The surface that the nanobody covered lay toward the C-terminal end of the BRCT domain of DNA ligase from Methylacidiphilum infernorum. It ran from a lysine and a tyrosine on the strands, across a proline-containing loop, to a helix bearing glutamates and a methionine. Every structure and binding effect described here was computed, and however plausible they may seem, none was measured.

The target sequence: ASSGTLSGKTFVITGTLSEPRESIAQKIISKGGRVSNSLSRKTSYLVVGSDPGSKLQEAKKLGIPLINEQELLEMLHGG

The starting nanobody: QVQLQESGGGLVQAGGSLRLSCAASGNTSSIRMNGWYRQAPGKEREFVAAIFRSGRLQYADSVKGRFTISRDNAKNTVYLQMNSLKPEDTAVYYCASNFDNYWGQGTQVTVSS

This is the structural model for those sequences.
């Protein structure tokens, strides 16, 4: 499904979320988004959970916007 | 549906300031996040700043301390105050809402040395 509200957007997840990481990833994919294991300048958002590792600082250096789990869930519901 | 219109761009000397505005119309009650992105010629679009429904702010490291995003909910308008401008800030600046699902047409900012 390439026509969802997250079509064209790539997400990377770091840290611990309240839902299983795989569940969050499937929600993103169901809305047309992509989930990657590595950051690049083409990454749309870093989803930041508790105790994030080195990806937090890497995202800041690359200028990638950070969102928390609540903000991601709002994106999934409101498009 | 949300429509966005940027204004406030222009030519400014390095060290100067500009204030960009992004007026929203349509179903503005559905807006959960507003952001600014920019794109210089031959480069990919990059994130600049965001303001979330909660009031949480985020800035790219390259602009932190120089740019300020703010929102006037009564006017459905988001602002980007840009201070201490540098030539590398030259770009078309776009406002976006709801995690870049809605975009304005862009406003040119040119910073001369």
């Amino acid at each position: 499904a390439s026509s969802g509200t997250l079509s064209g957007k790539t997400f990377v997840i770091t840290g611990t979320l309240s839902e299983p990481r795989e569940s969050i990833a499937q929600k993103i994919i169901s809305k047309g988004g992509r989930v990657s294991n590595s950051l690049s300048r083409k990454t749309s958002y870093l989803v930041v959970g508790s105790d994030p590792g080195s990806k937090l600082q890497e995202a800041k250096k690359l200028g990638i916007p950070l969102i928390n789990e609540q903000e991601l869930l709002e994106m999934l519901h409101g498009g | 549906q949300v429509q966005l219109q940027e204004s406030g761009g222009g030519l400014v000397q390095a060290g100067g300031s500009l204030r960009l505005s992004c007026a929203a119309s349509g179903n503005t009650s559905s807006i959960r996040m507003n952001g600014w992105y920019r794109q210089a010629p031959g480069k990919e679009r990059e994130f600049v700043a965001a303001i979330f429904r909660s009031g949480r702010l985020q800035y790219a490291d390259s602009v932190k301390g120089r740019f300020t995003i703010s929102r006037d909910n009564a006017k459905n308008t988001v602002y980007l105050q840009m201070n201490s401008l540098k030539p590398e800030d030259t770009a078309v600046y776009y406002c976006a809402s709801n995690f870049d699902n809605y975009w304005g047409q862009g406003t040119q900012v040119t910073v001369s040395s």

Numbering runs sequentially along each chain and follows no antibody scheme. At the outset, the nanobody's CDR2 met the target's loop and helix through F52, R56 and Q58, with framework F47 resting on target P65. In CDR3, F99 lay against target Y45 and M75, while D100 and N101 engaged target K9. R32 of CDR1 leaned on target E74. Each variant was made from the best design so far, its parent, and compared with it.

## Three positions in CDR3

N98→S + F99→L + D100→W lowered predicted affinity. In the parent, N98 had no steady partner, F99 lay on target Y45 and M75, and D100 formed a salt bridge with target K9. The variant could not be placed reliably. Removing the ring or the charge could have been responsible, but the substitutions were not separated.

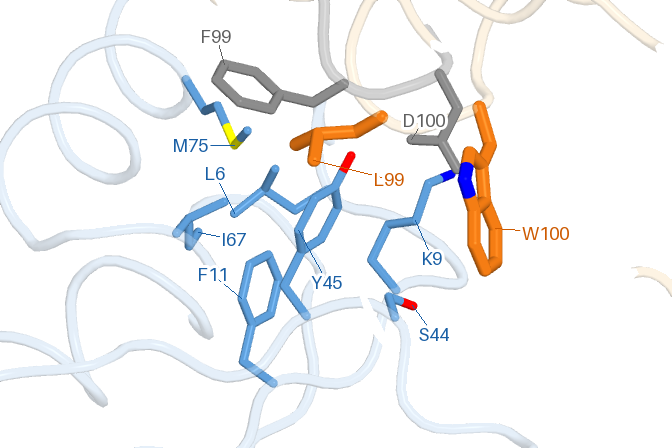
F99→L and D100→W near target K9, Y45 and M75, with old side chains in gray, new ones in orange and target residues in blue. Each close-up shows one of several predicted models, with close polar atoms joined by dashes; the text follows the consensus of the predictions, so the two can differ.

## Alanine at 52

F52→A was predicted to weaken binding. The phenylalanine had covered target I67 and E71, and the variant had no dependable binding position. A methyl group probably left too much of that surface uncovered.

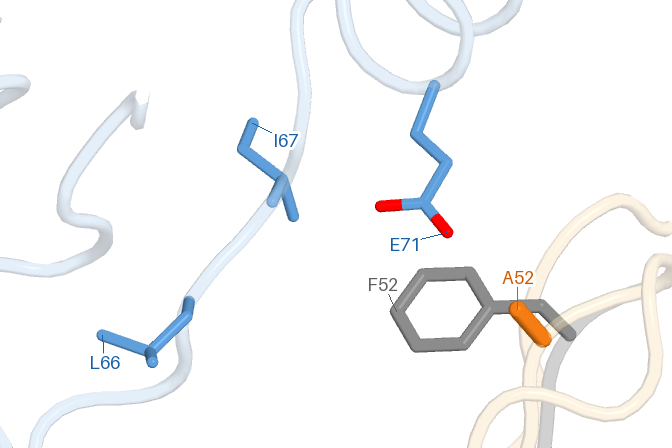
F52→A beside target L66, I67 and E71.

## Positions 56, 98 and 99

R56→M + N98→L + F99→I brought a large predicted loss, and the complex became uncertain. R56 had formed a salt bridge with target E71 and a hydrogen bond to the backbone of target L66. Methionine could supply neither, although the CDR3 substitutions may also have contributed.

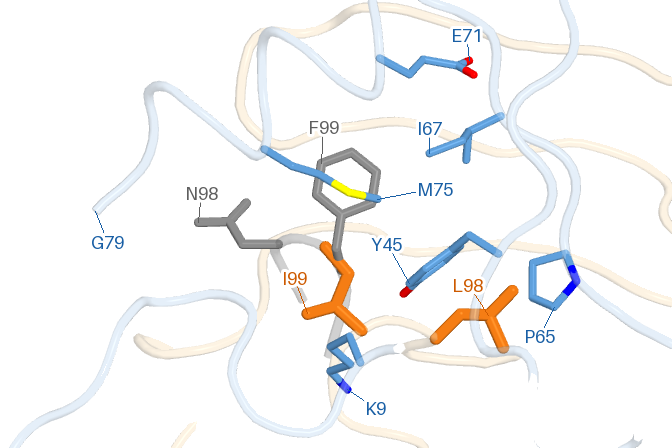
F99→I and N98→L near target Y45, I67 and M75.

## Asparagine at 52

With F52→N, predicted affinity was far lower. No convincing arrangement of the chains emerged. The loss exceeded that with alanine, perhaps because a polar amide both lacked the ring's area and was costly to bury against target I67.

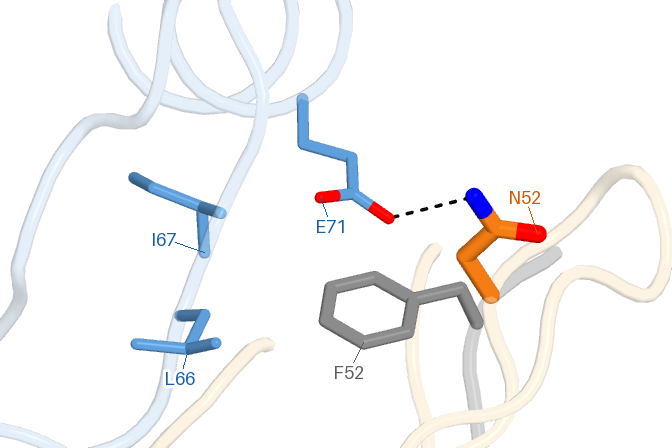
F52→N beside target L66, I67 and E71.

## Isoleucine at 56

The modelled interface deteriorated sharply with R56→I, leaving the nanobody's position unresolved. This variant isolated the arginine. Its long, charged side chain had linked target E71 with the backbone of target L66, a job that a short, branched hydrocarbon presumably could not do.

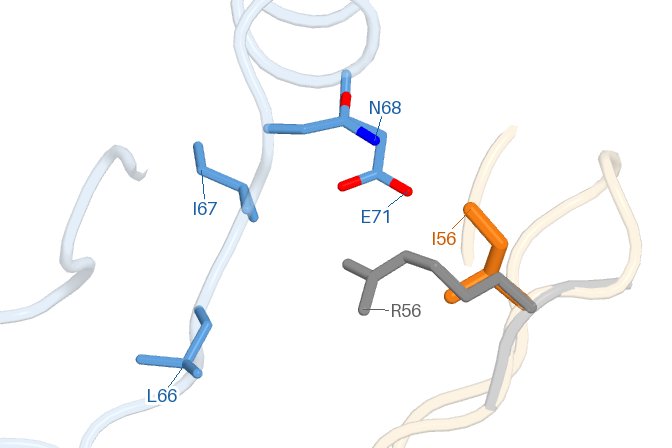
R56→I laid onto the parent's pose, near target L66, N68 and E71.

## Positions 56, 100 and 101

R56→L + D100→Y + N101→D was predicted to weaken binding greatly. The parent's links from R56 to target L66 and E71, and from D100 and N101 to target K9, gave way to an uncertain complex. Given the isoleucine result, losing the arginine may have been enough.

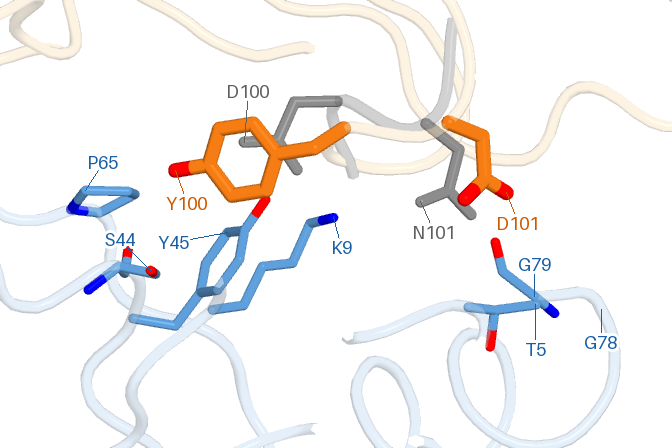
D100→Y and N101→D laid onto the parent's pose, near target T5, K9 and Y45.

## Positions 58, 100 and 101

Q58→E + D100→A + N101→S left predicted affinity about the same, and the parent was retained. Like glutamine, E58 lay against target P65 and L66 and hydrogen-bonded to the L66 backbone. A100 exchanged the salt bridge with target K9 for a hydrogen bond from its own backbone, while S101 turned from K9 to the backbone of target T5. In this combination, at least, the salt bridge appeared dispensable.

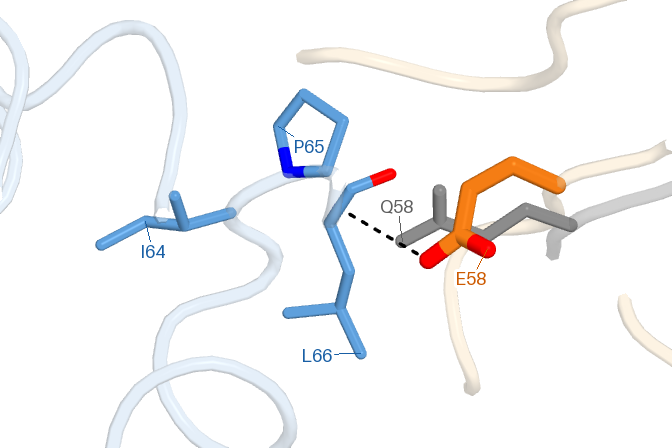
Q58→E beside target I64, P65 and L66.

## Asparagine at 58

Q58→N produced a predicted loss, with no trustworthy model of the complex. Asparagine kept the amide but was one methylene shorter. Since glutamate had preserved the contacts with target P65 and L66, reach probably mattered more here than charge.

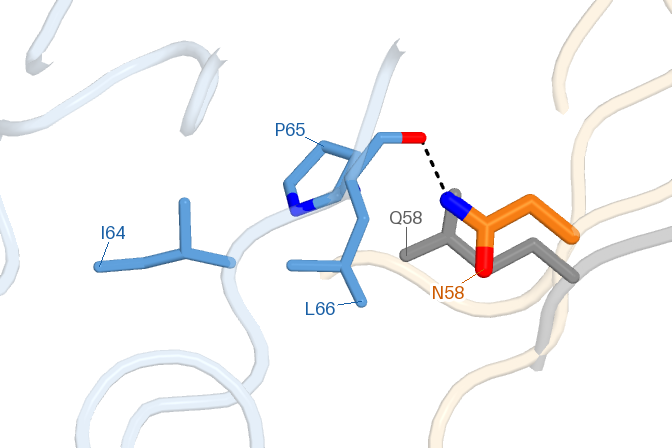
Q58→N beside target I64, P65 and L66.

## Valine at 52

Predicted affinity was lower with F52→V, and the binding position was again unclear. Valine was hydrophobic, but probably too small to span target I67 and E71 as the ring had.

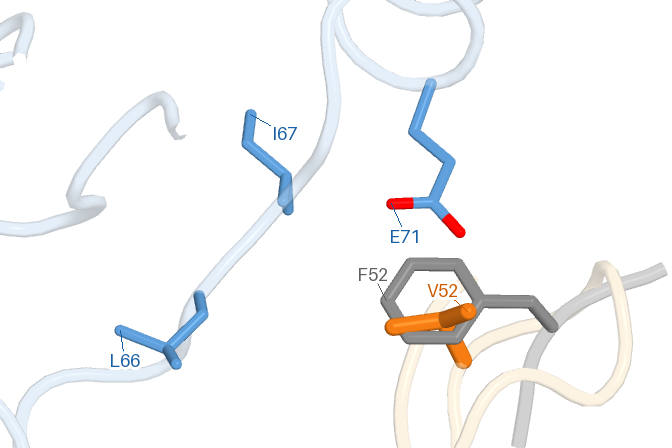
F52→V beside target L66, I67 and E71.

## Positions 56, 99 and 100

A large predicted loss followed R56→G + F99→V + D100→Y. The variant gave up the side chains that had paired with target E71 and K9, along with the ring on target Y45 and M75. It found no reliable placement, and the damage could not be apportioned.

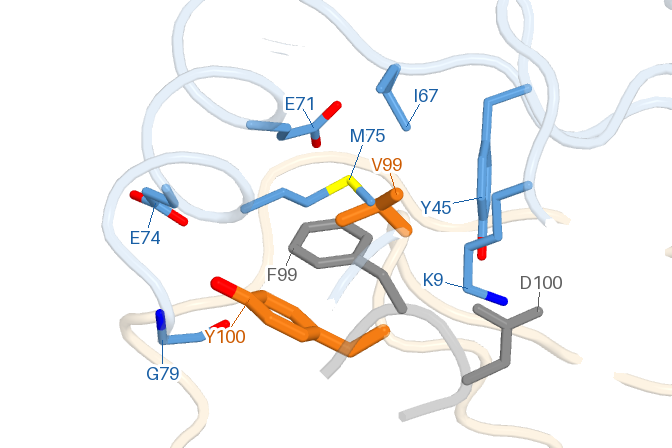
F99→V and D100→Y near target K9, Y45 and M75.

## Positions 56, 58 and 100

R56→L + Q58→D + D100→Y made predicted affinity much lower, with no settled binding geometry. R56 and Q58 had both hydrogen-bonded to the backbone of target L66. Leucine had no polar group for this, and aspartate, like asparagine, was probably too short. The effect of the tyrosine remained unknown.

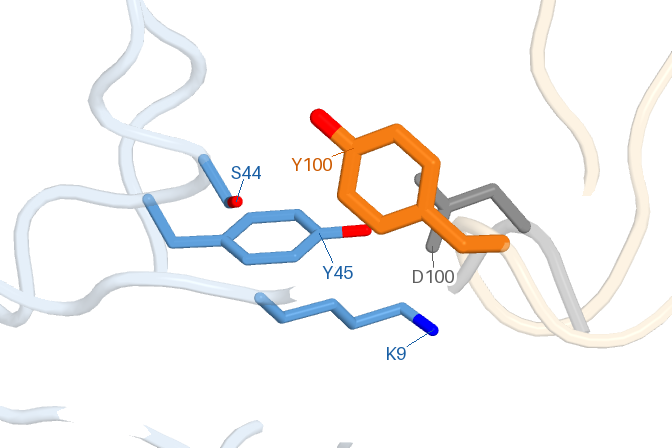
D100→Y laid onto the parent's pose, near target K9, S44 and Y45.

## Positions 52, 58 and 98

With F52→Y + Q58→Y + N98→H, the modelled interface deteriorated severely and the pose became doubtful. Y52 added a hydroxyl near target I67 and E71, while Y58 put a ring where a slender amide had met target P65 and L66. Crowding was plausible, but no single substitution could be blamed.

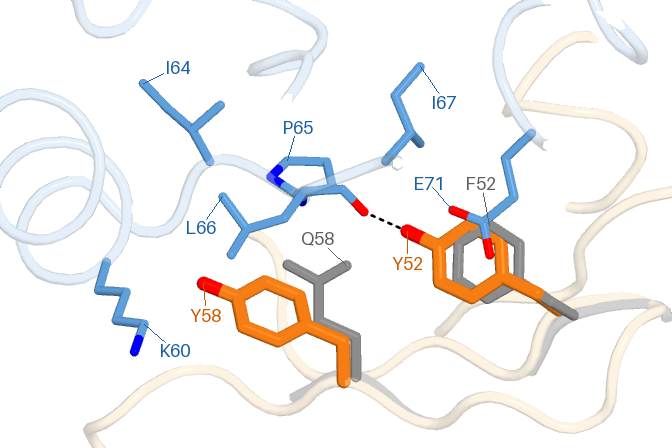
F52→Y and Q58→Y near target P65, L66, I67 and E71.

## Positions 52, 58 and 101

F52→L + Q58→F + N101→K was predicted to weaken binding considerably. Leucine lacked the flat face that had covered target I67, phenylalanine could not reproduce the hydrogen bond to target L66, and lysine brought positive charge toward target K9. Without a credible complex, these remained only possible causes.

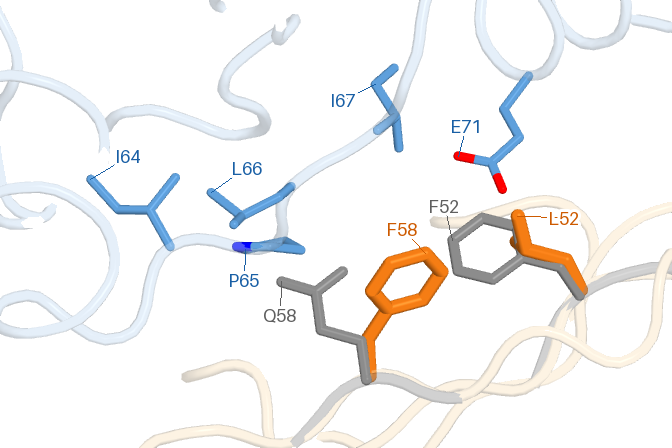
Q58→F and F52→L laid onto the parent's pose, near target P65, L66, I67 and E71.

## Tyrosine at 99

F99→Y raised predicted affinity, and this variant became the parent. The ring still lay on target Y45 and M75, and the residue now hydrogen-bonded to target E74. Its backbone hydrogen bond to Y45 disappeared, as did the packing of nanobody R32 on E74. The added hydroxyl probably suited a site where a hydrophobic patch bordered an acidic side chain.

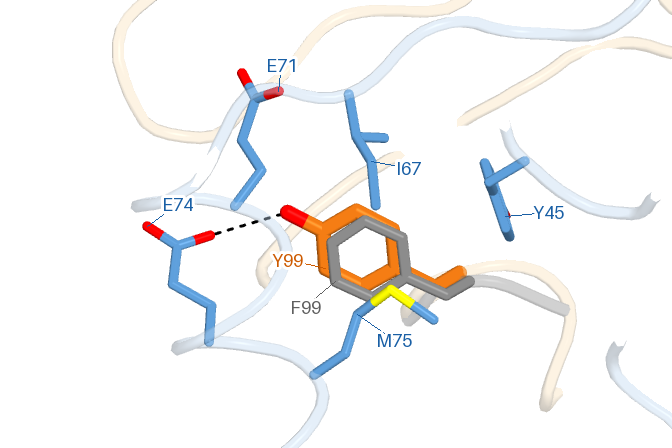
F99→Y among target Y45, E71, E74 and M75.

## Positions 52, 58 and 99

F52→L + Q58→H + Y99→F gave a steep predicted loss, and the nanobody could no longer be positioned with confidence. Reverting position 99 removed the hydroxyl that had reached target E74. Yet the starting design had held a pose with phenylalanine there, so the CDR2 substitutions, facing target P65, L66 and I67, probably did much of the harm.

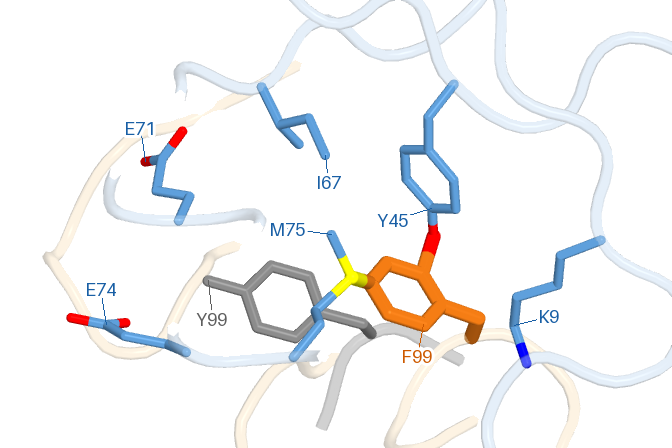
Y99→F among target Y45, E71, E74 and M75.

## Serine at 32

The modelled interface improved greatly with R32→S, which was carried forward. The arginine had only grazed target E74, and serine merely brushed E74 and G79. The new contacts arose elsewhere: nanobody M33 settled on target Y45, nanobody R53 met E74, and Y99 formed a backbone hydrogen bond to Y45. Removing a bulky, poorly engaged side chain may have let its neighbours sit closer.

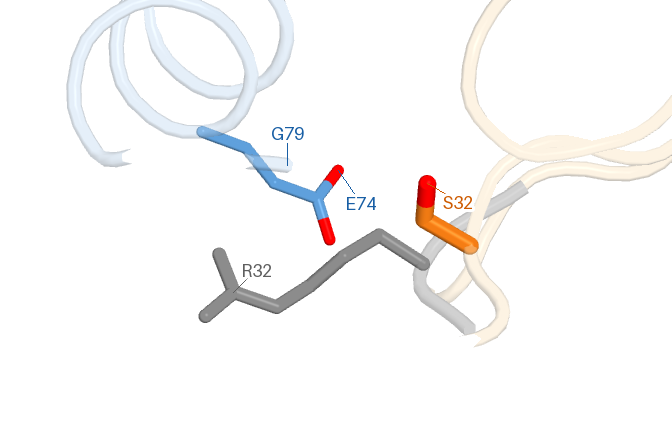
R32→S near target E74 and G79.

## Positions 28, 34 and 100

Predicted affinity was far lower with T28→I + N34→S + D100→K. Positions 28 and 34 had no lasting contact with the target before or after. D100 had hydrogen-bonded to target Y45 in this parent, whereas lysine only skimmed target S44 and Y45. Nanobody Y99 also lost its hydrogen bond and packing with target E74, suggesting that the disturbance spread along CDR3.

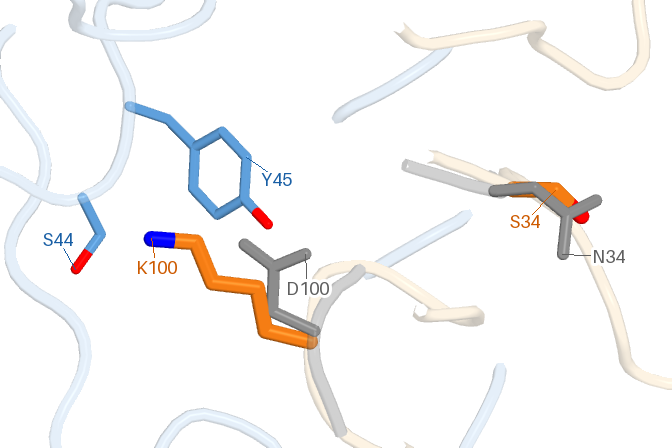
D100→K and N34→S, with target S44 and Y45.

## Lysine at 100

D100→K alone also caused a large predicted loss, so it could have accounted for the preceding result. The hydrogen bond to target Y45 gave way to a glancing contact with target K9. Alanine had been tolerated in an earlier combination, so the likely problem went beyond losing the acid to placing a long, positive side chain near another lysine.

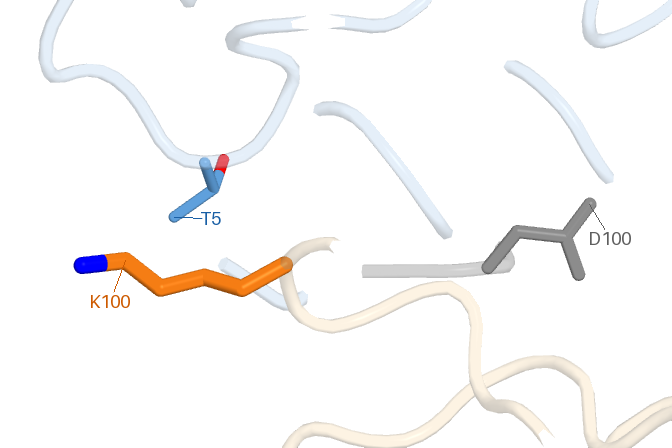
D100→K with target T5, the parent nanobody laid onto the new pose.

## Positions 33, 34 and 101

M33→A + N34→S + N101→R was predicted to strengthen binding, and the substitutions were kept. A33 gave up methionine's contact with target Y45, and position 34 still had no steady partner. R101 hydrogen-bonded to the backbone of target G78, where asparagine had engaged target K9. Nanobody Y99 lost its packing and backbone hydrogen bond with Y45 but gained a hydrogen bond to the backbone of target E71. CDR3 seemed to have shifted toward the helix and tail, though no individual substitution could be credited.

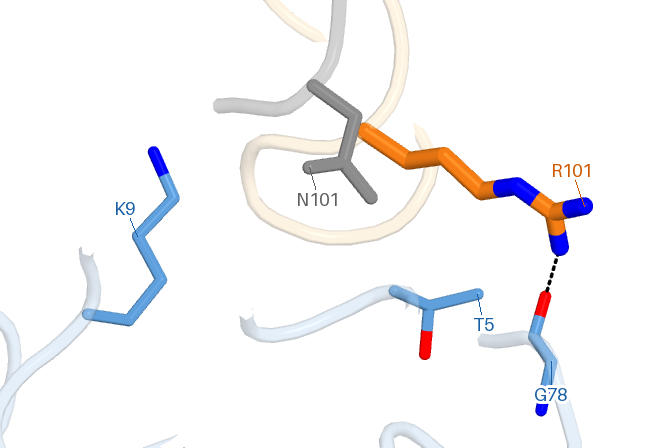
N101→R near target T5, K9 and G78.

## The resulting design

That variant was the best overall, carrying R32→S + M33→A + N34→S + F99→Y + N101→R. Its predicted affinity was far higher than that of the starting nanobody, and its interface was modelled with confidence.

Its sequence: QVQLQESGGGLVQAGGSLRLSCAASGNTSSISASGWYRQAPGKEREFVAAIFRSGRLQYADSVKGRFTISRDNAKNTVYLQMNSLKPEDTAVYYCASNYDRYWGQGTQVTVSS

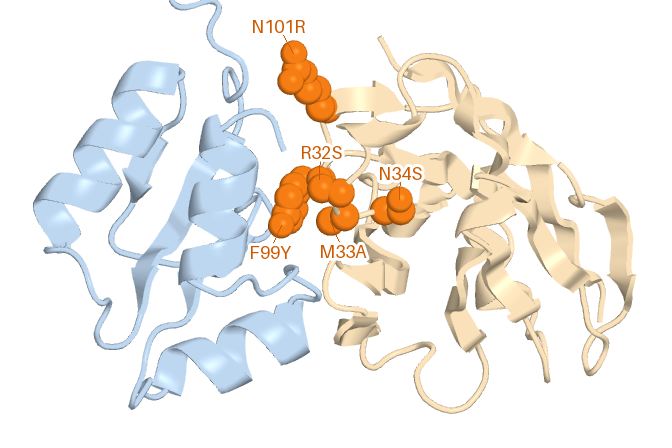
The final complex, with the target in pale blue, the nanobody in pale orange and side chains that differ from the start as orange spheres.

## What this target asked of a binder

Along the target's loop and helix, the predictions favored keeping CDR2 intact. Position 52 called for phenylalanine over target I67 and E71, and position 56 for arginine linking E71 to the L66 backbone. Position 58 needed the reach and hydrogen bonding of glutamine, or possibly glutamate. Framework F47 on target P65 and R53, in a final salt bridge with target E74, supported the interface but were never varied.

In CDR3, the predictions favored tyrosine at 99, which ended up against target E71, E74, M75 and G79, hydrogen-bonding to E74 and the E71 backbone. Aspartate at 100 suited target K9 and Y45. Arginine at 101 reached the target's tail, although its benefit was seen only together with A33 and S34. In CDR1, a small serine at 32, finally resting on target E74, was preferred to arginine.

The predictions argued against small or polar replacements for the ring at 52, a hydrophobic residue at 56, a shortened side chain at 58, and lysine at 100 beside the target's K9.